An isoleucine lies at the centre of the site, exposed on a helix between methionines on one side and charged residues on the others. It belongs to the target, a bacterial hemerythrin-like metal-binding protein, which is paired here with a nanobody. All structures and binding effects described below are computed, and none has been measured.

Target sequence: MSSKLNLIGFTEEYLLDIPEIDEQHKRFFDLLAKIGDAAPDLYKVLDDDEVDAVVDVLDELRDYAMLHFRTEEAYMREVDYPGIAKQKSEHNRFMTDVIRMEAEFMNGSAIPAIKIRNFMHDWYREHILELDKPFSLFYKEKTG

Starting nanobody: EVQLVESGGGLVQAGGSLRLSCVASGITISSSEMAWYRQPPGNERDWVATIFGDIVVYADSVKGRFTVSRDNAKNTLYLQMNSLEPEDTATYYCWDRDNRIWGQGTLVTVSS

Predicted starting complex, target first:
């Protein structure tokens, strides 16, 4: 099978019908796709320019993830969402894992960039479908 | 301007403990991603640990032996090093990721 099916990209199944959150999800997947532009073969050892380009994309992804998580948590506080503690815990775990993977990618461990990209992609897909979707239904009931 | 000043290095016997300090000026460490690195003699600089908000992440080689903490009132980052081994001998550096600024380093020597 190809080196990970092209699951990178926003699809309609991710829509929550909360416009600000949907736009942020779309932009996250757009940023994630830029890793592929920075290093066309993410399975190989990258040269210095490719490493720098991947790191620049990771900086954008991390900053955007933090903004996005703060936005989601604010919506959850607005409606007193009972699941906010689990959401915060999952957001914190994501950031912890990304910080570790970036440090290992850059310094002292040989993990390939594909591992970081796949982790972020799979985490976001599952998080949206398993945690954000239930929240969006709760949010619509409380605000509708 | 941003400055980071490490201190607390010295000579310690294997199995011993040492606490390093990194005093920051020009930034607020509670809102910064800060890290400890070390450079063994004749080797490349290695990542030790990162702290960002409530998140602390350690390299496997120091996990369980080293602890990062900070005192926000003193704008100081700490590295508590326990169960020291000769391979922990290195110059230890404090690093501010947001500004890409390094401290001057403090030497830790662990004798067998």
């Amino acid at each position: 099978m190809s080196s990970k099916l092209n699951l990178i990209g926003f699809t309609e199944e991710y829509l929550l019908d909360i416009p600000e959150i949907d736009e942020q999800h779309k932009r996250f997947f757009d940023l994630l796709a830029k890793i592929g532009d920075a290093a066309p073969d993410l399975y190989k050892v990258l040269d210095d320019d490719e490493v720098d380009a991947v790191v620049d994309v990771l900086d954008e992804l991390r900053d955007y993830a933090m903004l996005h998580f703060r936005t989601e948590e604010a919506y959850m506080r607005e409606v007193d969402y009972p699941g906010i503690a689990k959401q915060k815990s999952e957001h914190n775990r994501f950031m912890t894992d990304v910080i570790r993977m970036e440090a290992e990618f850059m310094n002292g461990s040989a993990i390939p960039a594909i591992k970081i990209r796949n982790f972020m992609h799979d985490w976001y897909r599952e998080h949206i479908l398993e945690l954000d979707k239930p929240f969006s239904l709760f949010y619509k009931e409380k605000t509708g | 301007e941003v400055q980071l000043v490490e201190s607390g290095g010295g000579l310690v016997q294997a199995g011993g403990s040492l606490r390093l300090s990194c005093v920051a000026s020009g930034i607020t460490i509670s809102s910064s991603e800060m890290a400890w690195y070390r450079q063994p003699p004749g080797n490349e600089r290695d990542w030790v640990a990162t702290i960002f908000g409530d998140i602390v992440v350690y390299a496997d080689s120091v996990k369980g032996r080293f602890t990062v903490s900070r005192d926000n009132a003193k704008n100081t980052l700490y590295l508590q090093m326990n169960s020291l081994e000769p391979e922990d001998t290195a110059t230890y550096y404090c690093w501010d990721r947001d500004n890409r600024i390094w401290g001057q380093g403090t030497l830790v020597t662990v004798s067998s």

Numbering runs sequentially along each chain, not by an antibody scheme. In the starting model, the central isoleucine, target I99, is covered by binder T50, F52 and V57 of CDR2, while binder I55 rests against target M95 and T96. In CDR3, R97 pairs with target D59 and E102, and R100 with D59. The target has an R100 of its own, which pairs with binder D60. Each variant is made from the running best and compared with it.

## Variant 1: F52->I

F52->I is predicted to diminish binding greatly. The binder's phenylalanine lies against target M66 and I99, whereas the isoleucine variant cannot be placed reliably. A shorter, branched side chain probably fails to span this nonpolar patch.

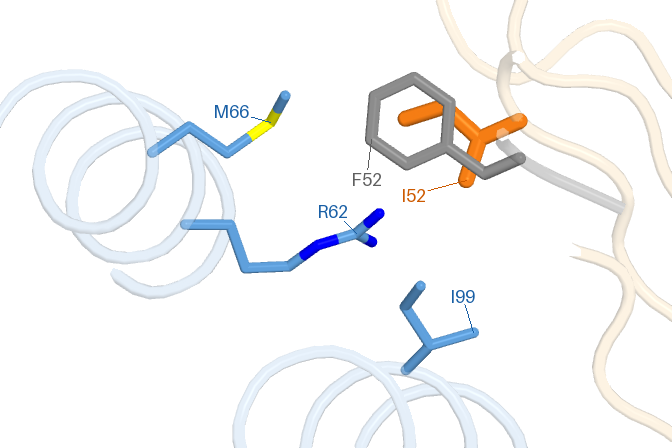
F52->I, with the old side chain in gray, the new one in orange, and target R62, M66 and I99 in blue. Throughout, dashed lines are the polar contacts of just the one model drawn; the text goes by what most predictions agree on, which may be fewer bonds.

## Variant 2: V57->E

Computed binding stays about level with V57->E. Valine touches target T96, I99 and R100; glutamate keeps T96, leaves I99 and forms a salt bridge with that arginine. Nearby, binder I55 loses target M95. The new charge pair may just offset the lost packing, and the starting design remains the running best.

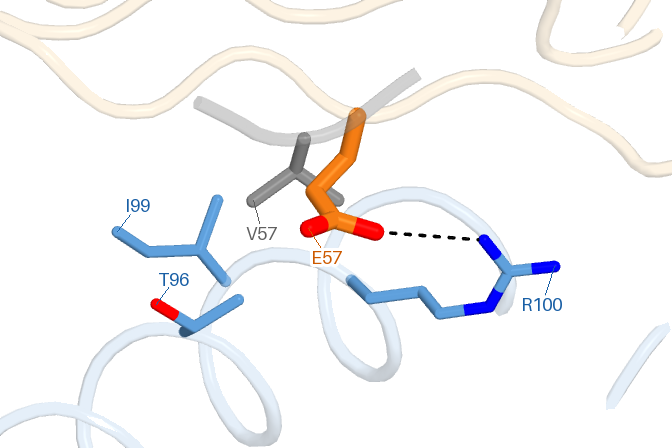
V57->E beside target T96, I99 and R100.

## Variant 3: R97->P

With R97->P, computed binding goes down sharply. The binder's arginine bridges target D59 and E102, and no dependable pose emerges with proline. Proline offers these carboxylates neither charge nor a hydrogen-bond donor, and it may also distort CDR3.

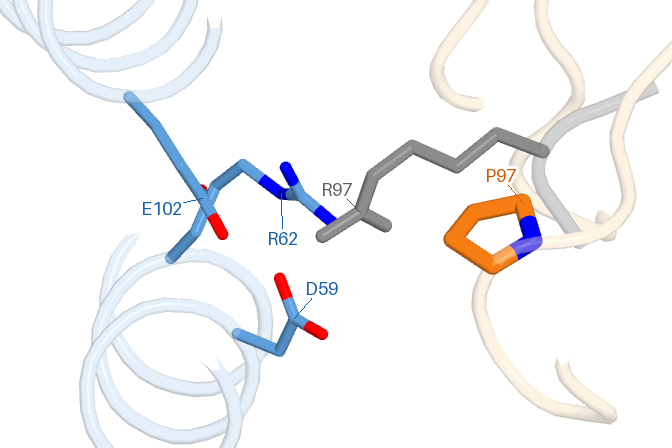
R97->P with target D59, R62 and E102.

## Variant 4: R100->N

The binder mutation R100->N is predicted to boost binding. The contacts do not explain why: the salt bridge to target D59 disappears, asparagine finds no lasting partner, and binder V57 slips off target I99. Possibly a second arginine is surplus where binder R97 already serves D59. This variant becomes the running best.

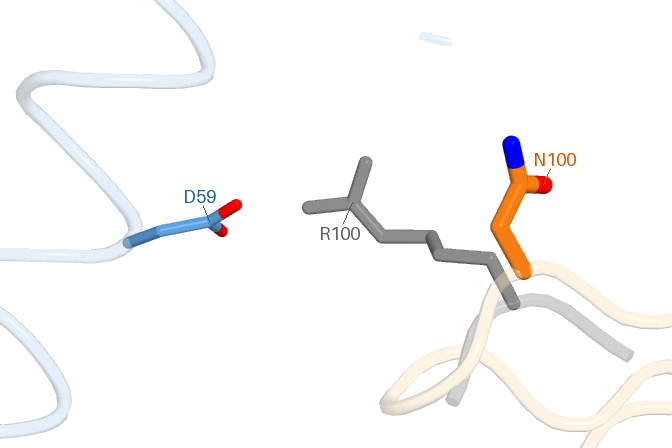
Binder R100->N near target D59.

## Variant 5: F52->W and R97->K

Computed binding goes up when F52->W and R97->K are made together. Tryptophan keeps target M66 and I99, and its larger ring also reaches M95. Lysine preserves the salt bridges to target D59 and E102, still lies near the like-charged R62, and adds packing against M106. Binder V57 also regains target I99. Broader nonpolar coverage is a plausible cause, although neither mutation can be credited separately. Both join R100->N in the running best.

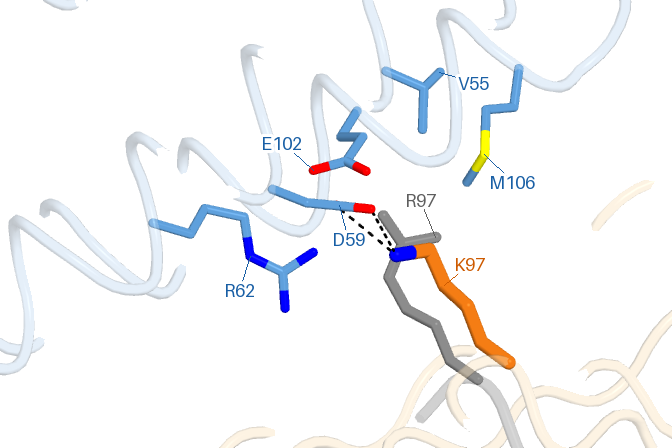
R97->K among target V55, D59, R62, E102 and M106.

## Variant 6: I55->V

I55->V is predicted to diminish binding. In the running best, this CDR2 isoleucine touches target M95, T96 and I99. Valine, one carbon smaller, keeps T96 and I99 but loses M95, suggesting that the position needs reach as well as nonpolar character.

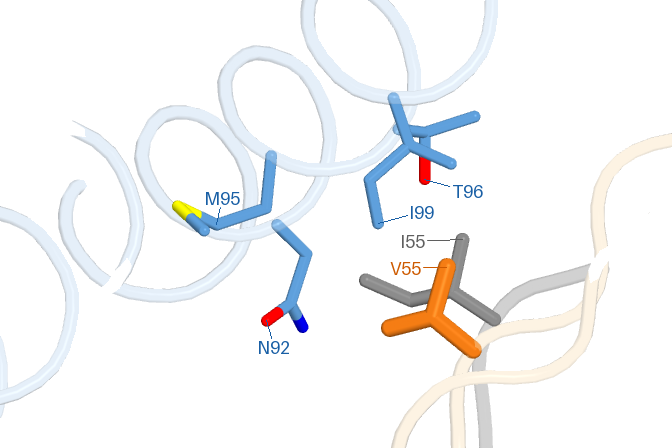
I55->V facing target N92, M95, T96 and I99.

## Variant 7: I55->V and K97->E

Combining I55->V with K97->E sends computed binding far down, and the variant has no reliable placement on the target. The drop exceeds that of I55->V alone, which implicates the charge reversal. Glutamate would probably be repelled by target D59 and E102, the lysine's former partners.

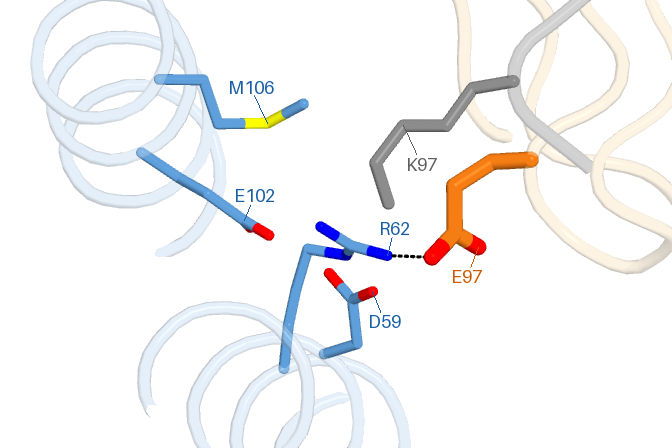
K97->E with target D59, R62, E102 and M106.

## Variant 8: S30->E

S30->E leaves predicted binding essentially unchanged. Neither serine nor glutamate at this CDR1 position makes lasting contact with the target, so the added charge presumably sits in solvent. The mutation is not carried forward.

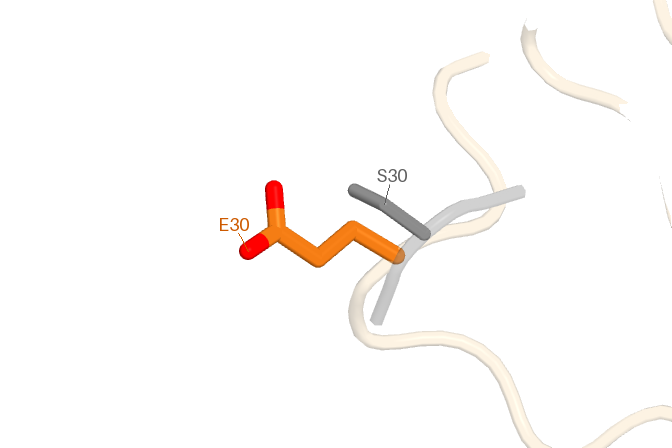
S30->E, with no target residue near enough to be drawn.

## Variant 9: I55->F and K97->H

Together, I55->F and K97->H make little difference to computed binding. Phenylalanine retains target M95 and I99, gives up T96, and reaches M66 and N92. Histidine replaces the lysine's salt bridges with a hydrogen bond to target D59 and packs against D59 and M106. In the framework, binder D46 loses a hydrogen bond to target N107. The two mutations may each be tolerated, or a gain may cancel a loss. The running best stays as it is.

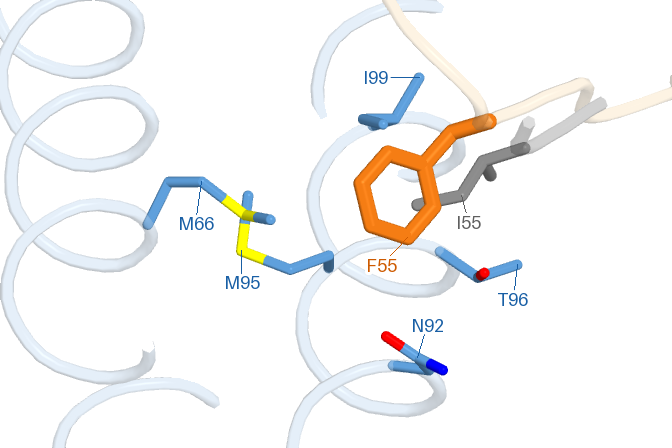
I55->F among target M66, N92, M95, T96 and I99.

## Variant 10: W52->M and I55->T

The pair W52->M and I55->T is predicted to diminish binding severely. Methionine holds only target I99, losing M66 and M95, and threonine holds only T96, losing M95 and I99. Binder K97 also comes away from target M106. The smaller side chains appear to uncover much of the nonpolar patch, though their shares of the loss cannot be separated.

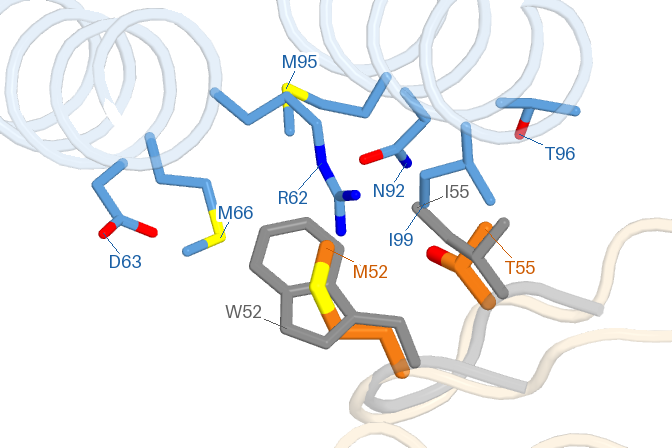
W52->M and I55->T with target R62, D63, M66, N92, M95, T96 and I99.

## Variant 11: T50->D

Computed binding goes down steeply with T50->D. The binder's threonine sits against target I99, and the aspartate variant yields no trustworthy pose. A likely reason is the cost of stripping water from a carboxylate to bury it against a hydrocarbon side chain.

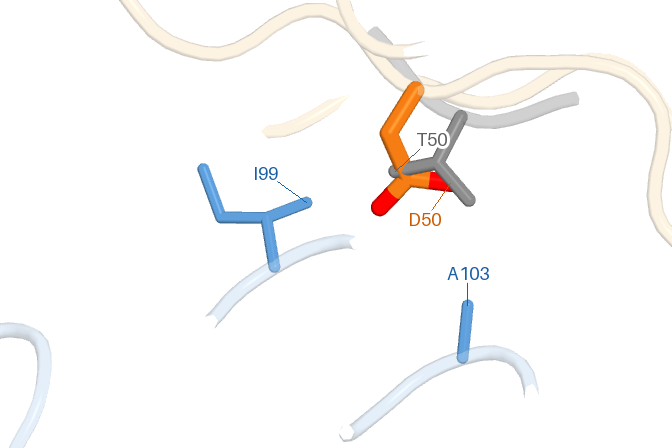
T50->D beside target I99 and A103.

## Variant 12: W52->M and K97->H

When W52->M accompanies K97->H, computed binding goes far down. Methionine touches target M66 and I99 but misses M95. Histidine hydrogen-bonds to target D59, without the lysine's salt bridges or its contact with M106. Since K97->H also appears in the neutral variant 9, suspicion falls on the lost aromatic ring, although I55->F may have masked a cost of histidine there.

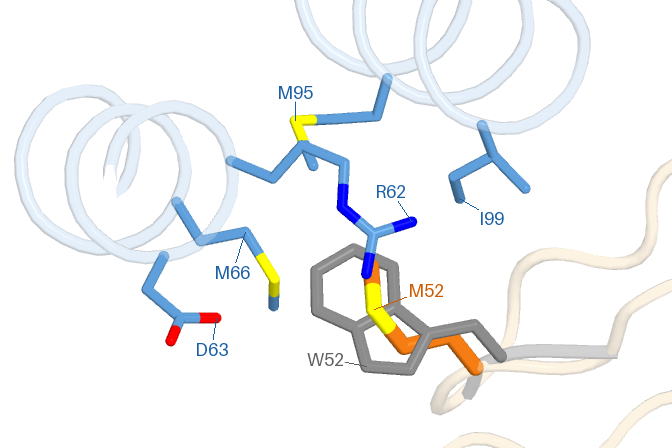
W52->M with target R62, D63, M66, M95 and I99.

## Variant 13: V57->I

V57->I is predicted to diminish binding greatly. Local contacts offer no explanation, since both side chains touch target T96, I99 and R100. Farther off, binder W47 gains target R100 but loses E104 and its backbone hydrogen bond to N107, and binder D46 also parts from N107. The extra carbon may shift how the framework sits on the target.

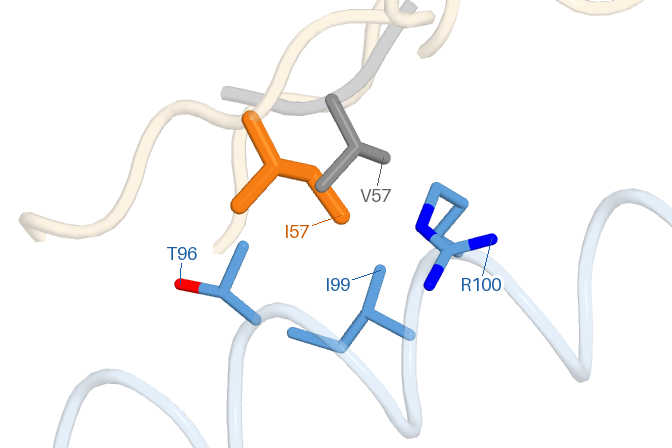
V57->I against target T96, I99 and R100.

## Variant 14: I55->L

Predicted binding holds roughly steady with I55->L. Leucine loses target T96 but keeps M95 and I99, whereas valine keeps T96 and loses M95. This comparison suggests that M95 is the more valuable partner in the running best. The hydrogen bond from binder D46 to target N107 is lost without evident cost, so its absence alone is unlikely to explain variant 13. Isoleucine is retained.

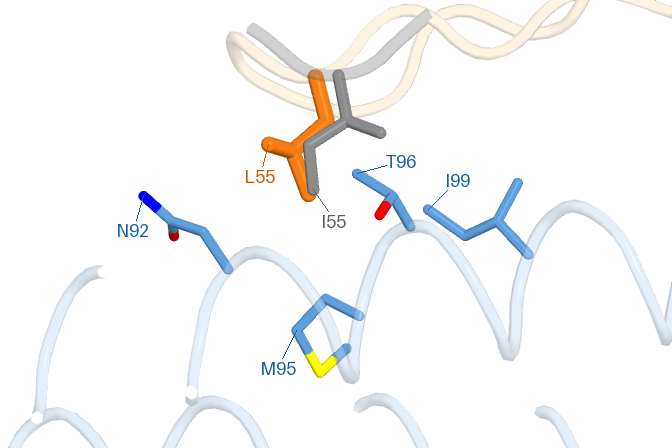
I55->L facing target N92, M95, T96 and I99.

## Variant 15: I55->N

With I55->N, computed binding goes down heavily. Asparagine gives up target M95, T96 and I99 and only grazes N92, while binder W47 and K97 lose target E104 and M106, respectively. Asparagine resembles the tolerated leucine in shape, so its polar amide is the probable mismatch with this surface.

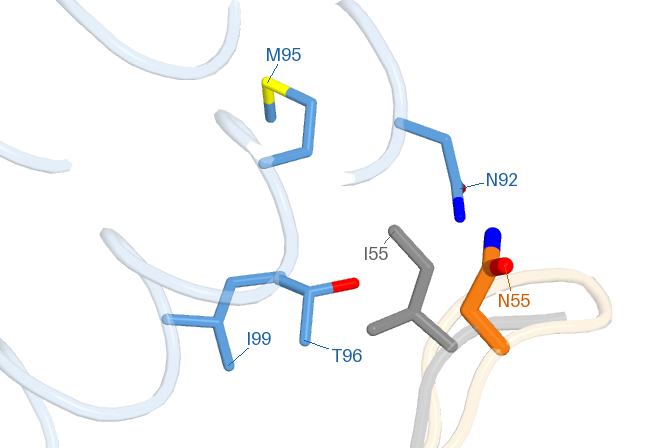
I55->N with target N92, M95, T96 and I99.

## Variant 16: W52->I and V57->E

Making W52->I alongside V57->E is predicted to diminish binding drastically. The original side chains cover target M66, M95, T96, I99 and R100 between them, but the variant's pose is too uncertain to assign contacts. Because V57->E alone is neutral in the starting design and F52->I is very damaging there, isoleucine at position 52 is the likelier cause.

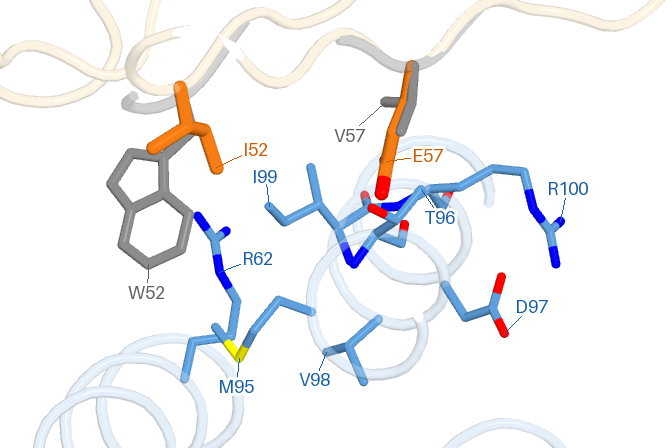
W52->I and V57->E laid onto the earlier design's pose, with target R62, M95, T96, D97, V98, I99 and R100.

## Variant 17: E33->S

E33->S is predicted to boost binding. The CDR1 glutamate forms a salt bridge with target R62, which serine only brushes, so the contacts at this position do not account for the gain. Perhaps the charge pair does not repay the cost of partly burying glutamate, or serine leaves R62 room to settle against binder W52. The mutation is kept.

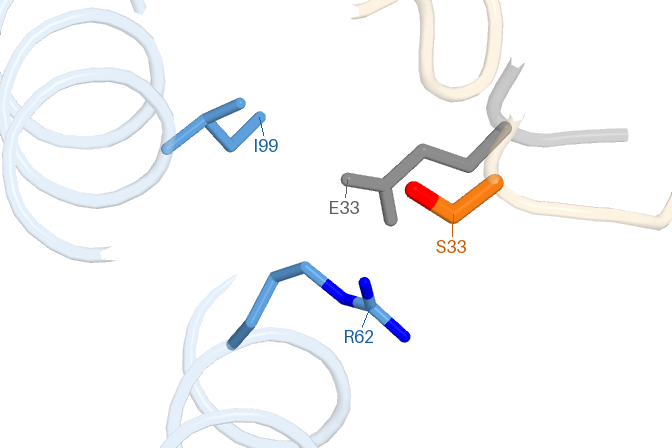
E33->S near target R62 and I99.

## The resulting design

Variant 17 is the best overall. It carries E33->S, F52->W, R97->K and R100->N, and its computed binding is far above that of the starting nanobody.

Final sequence: EVQLVESGGGLVQAGGSLRLSCVASGITISSSSMAWYRQPPGNERDWVATIWGDIVVYADSVKGRFTVSRDNAKNTLYLQMNSLEPEDTATYYCWDKDNNIWGQGTLVTVSS

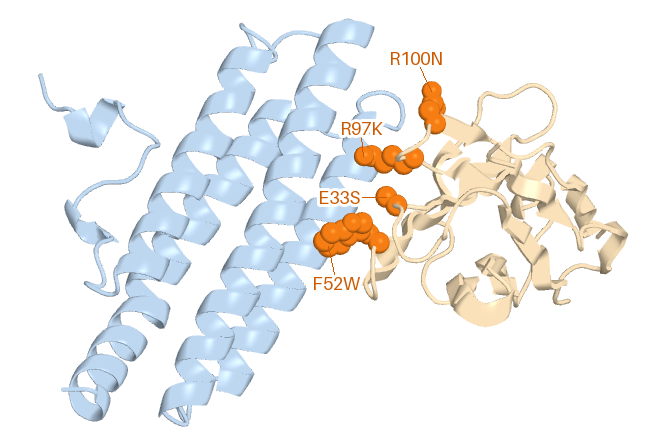
The whole final complex, with the target in pale blue, the binder in pale orange and the side chains that differ from the start as orange spheres.

The predictions favor a binder that covers the nonpolar patch of target M66, M95 and I99 with CDR2. Binder position 52 does best with an aromatic ring, here a tryptophan that also lies against target R62. Position 55 suits a nonpolar side chain long enough to reach M95, such as isoleucine or leucine, while the compact T50 and V57 complete the cover of I99. At binder position 97, lysine or arginine complements target D59 and E102, with lysine also touching M106; histidine holds level only in company with I55->F. Framework W47 supports the edge of the interface at target A103 and N107.

The predictions disfavor binder variants with isoleucine or methionine at 52, short or polar residues at 55, aspartate at 50, isoleucine at 57, and proline or glutamate at 97. Nor do they reward every salt bridge: at binder positions 33 and 100, they favor a small, neutral polar side chain over the original charged one.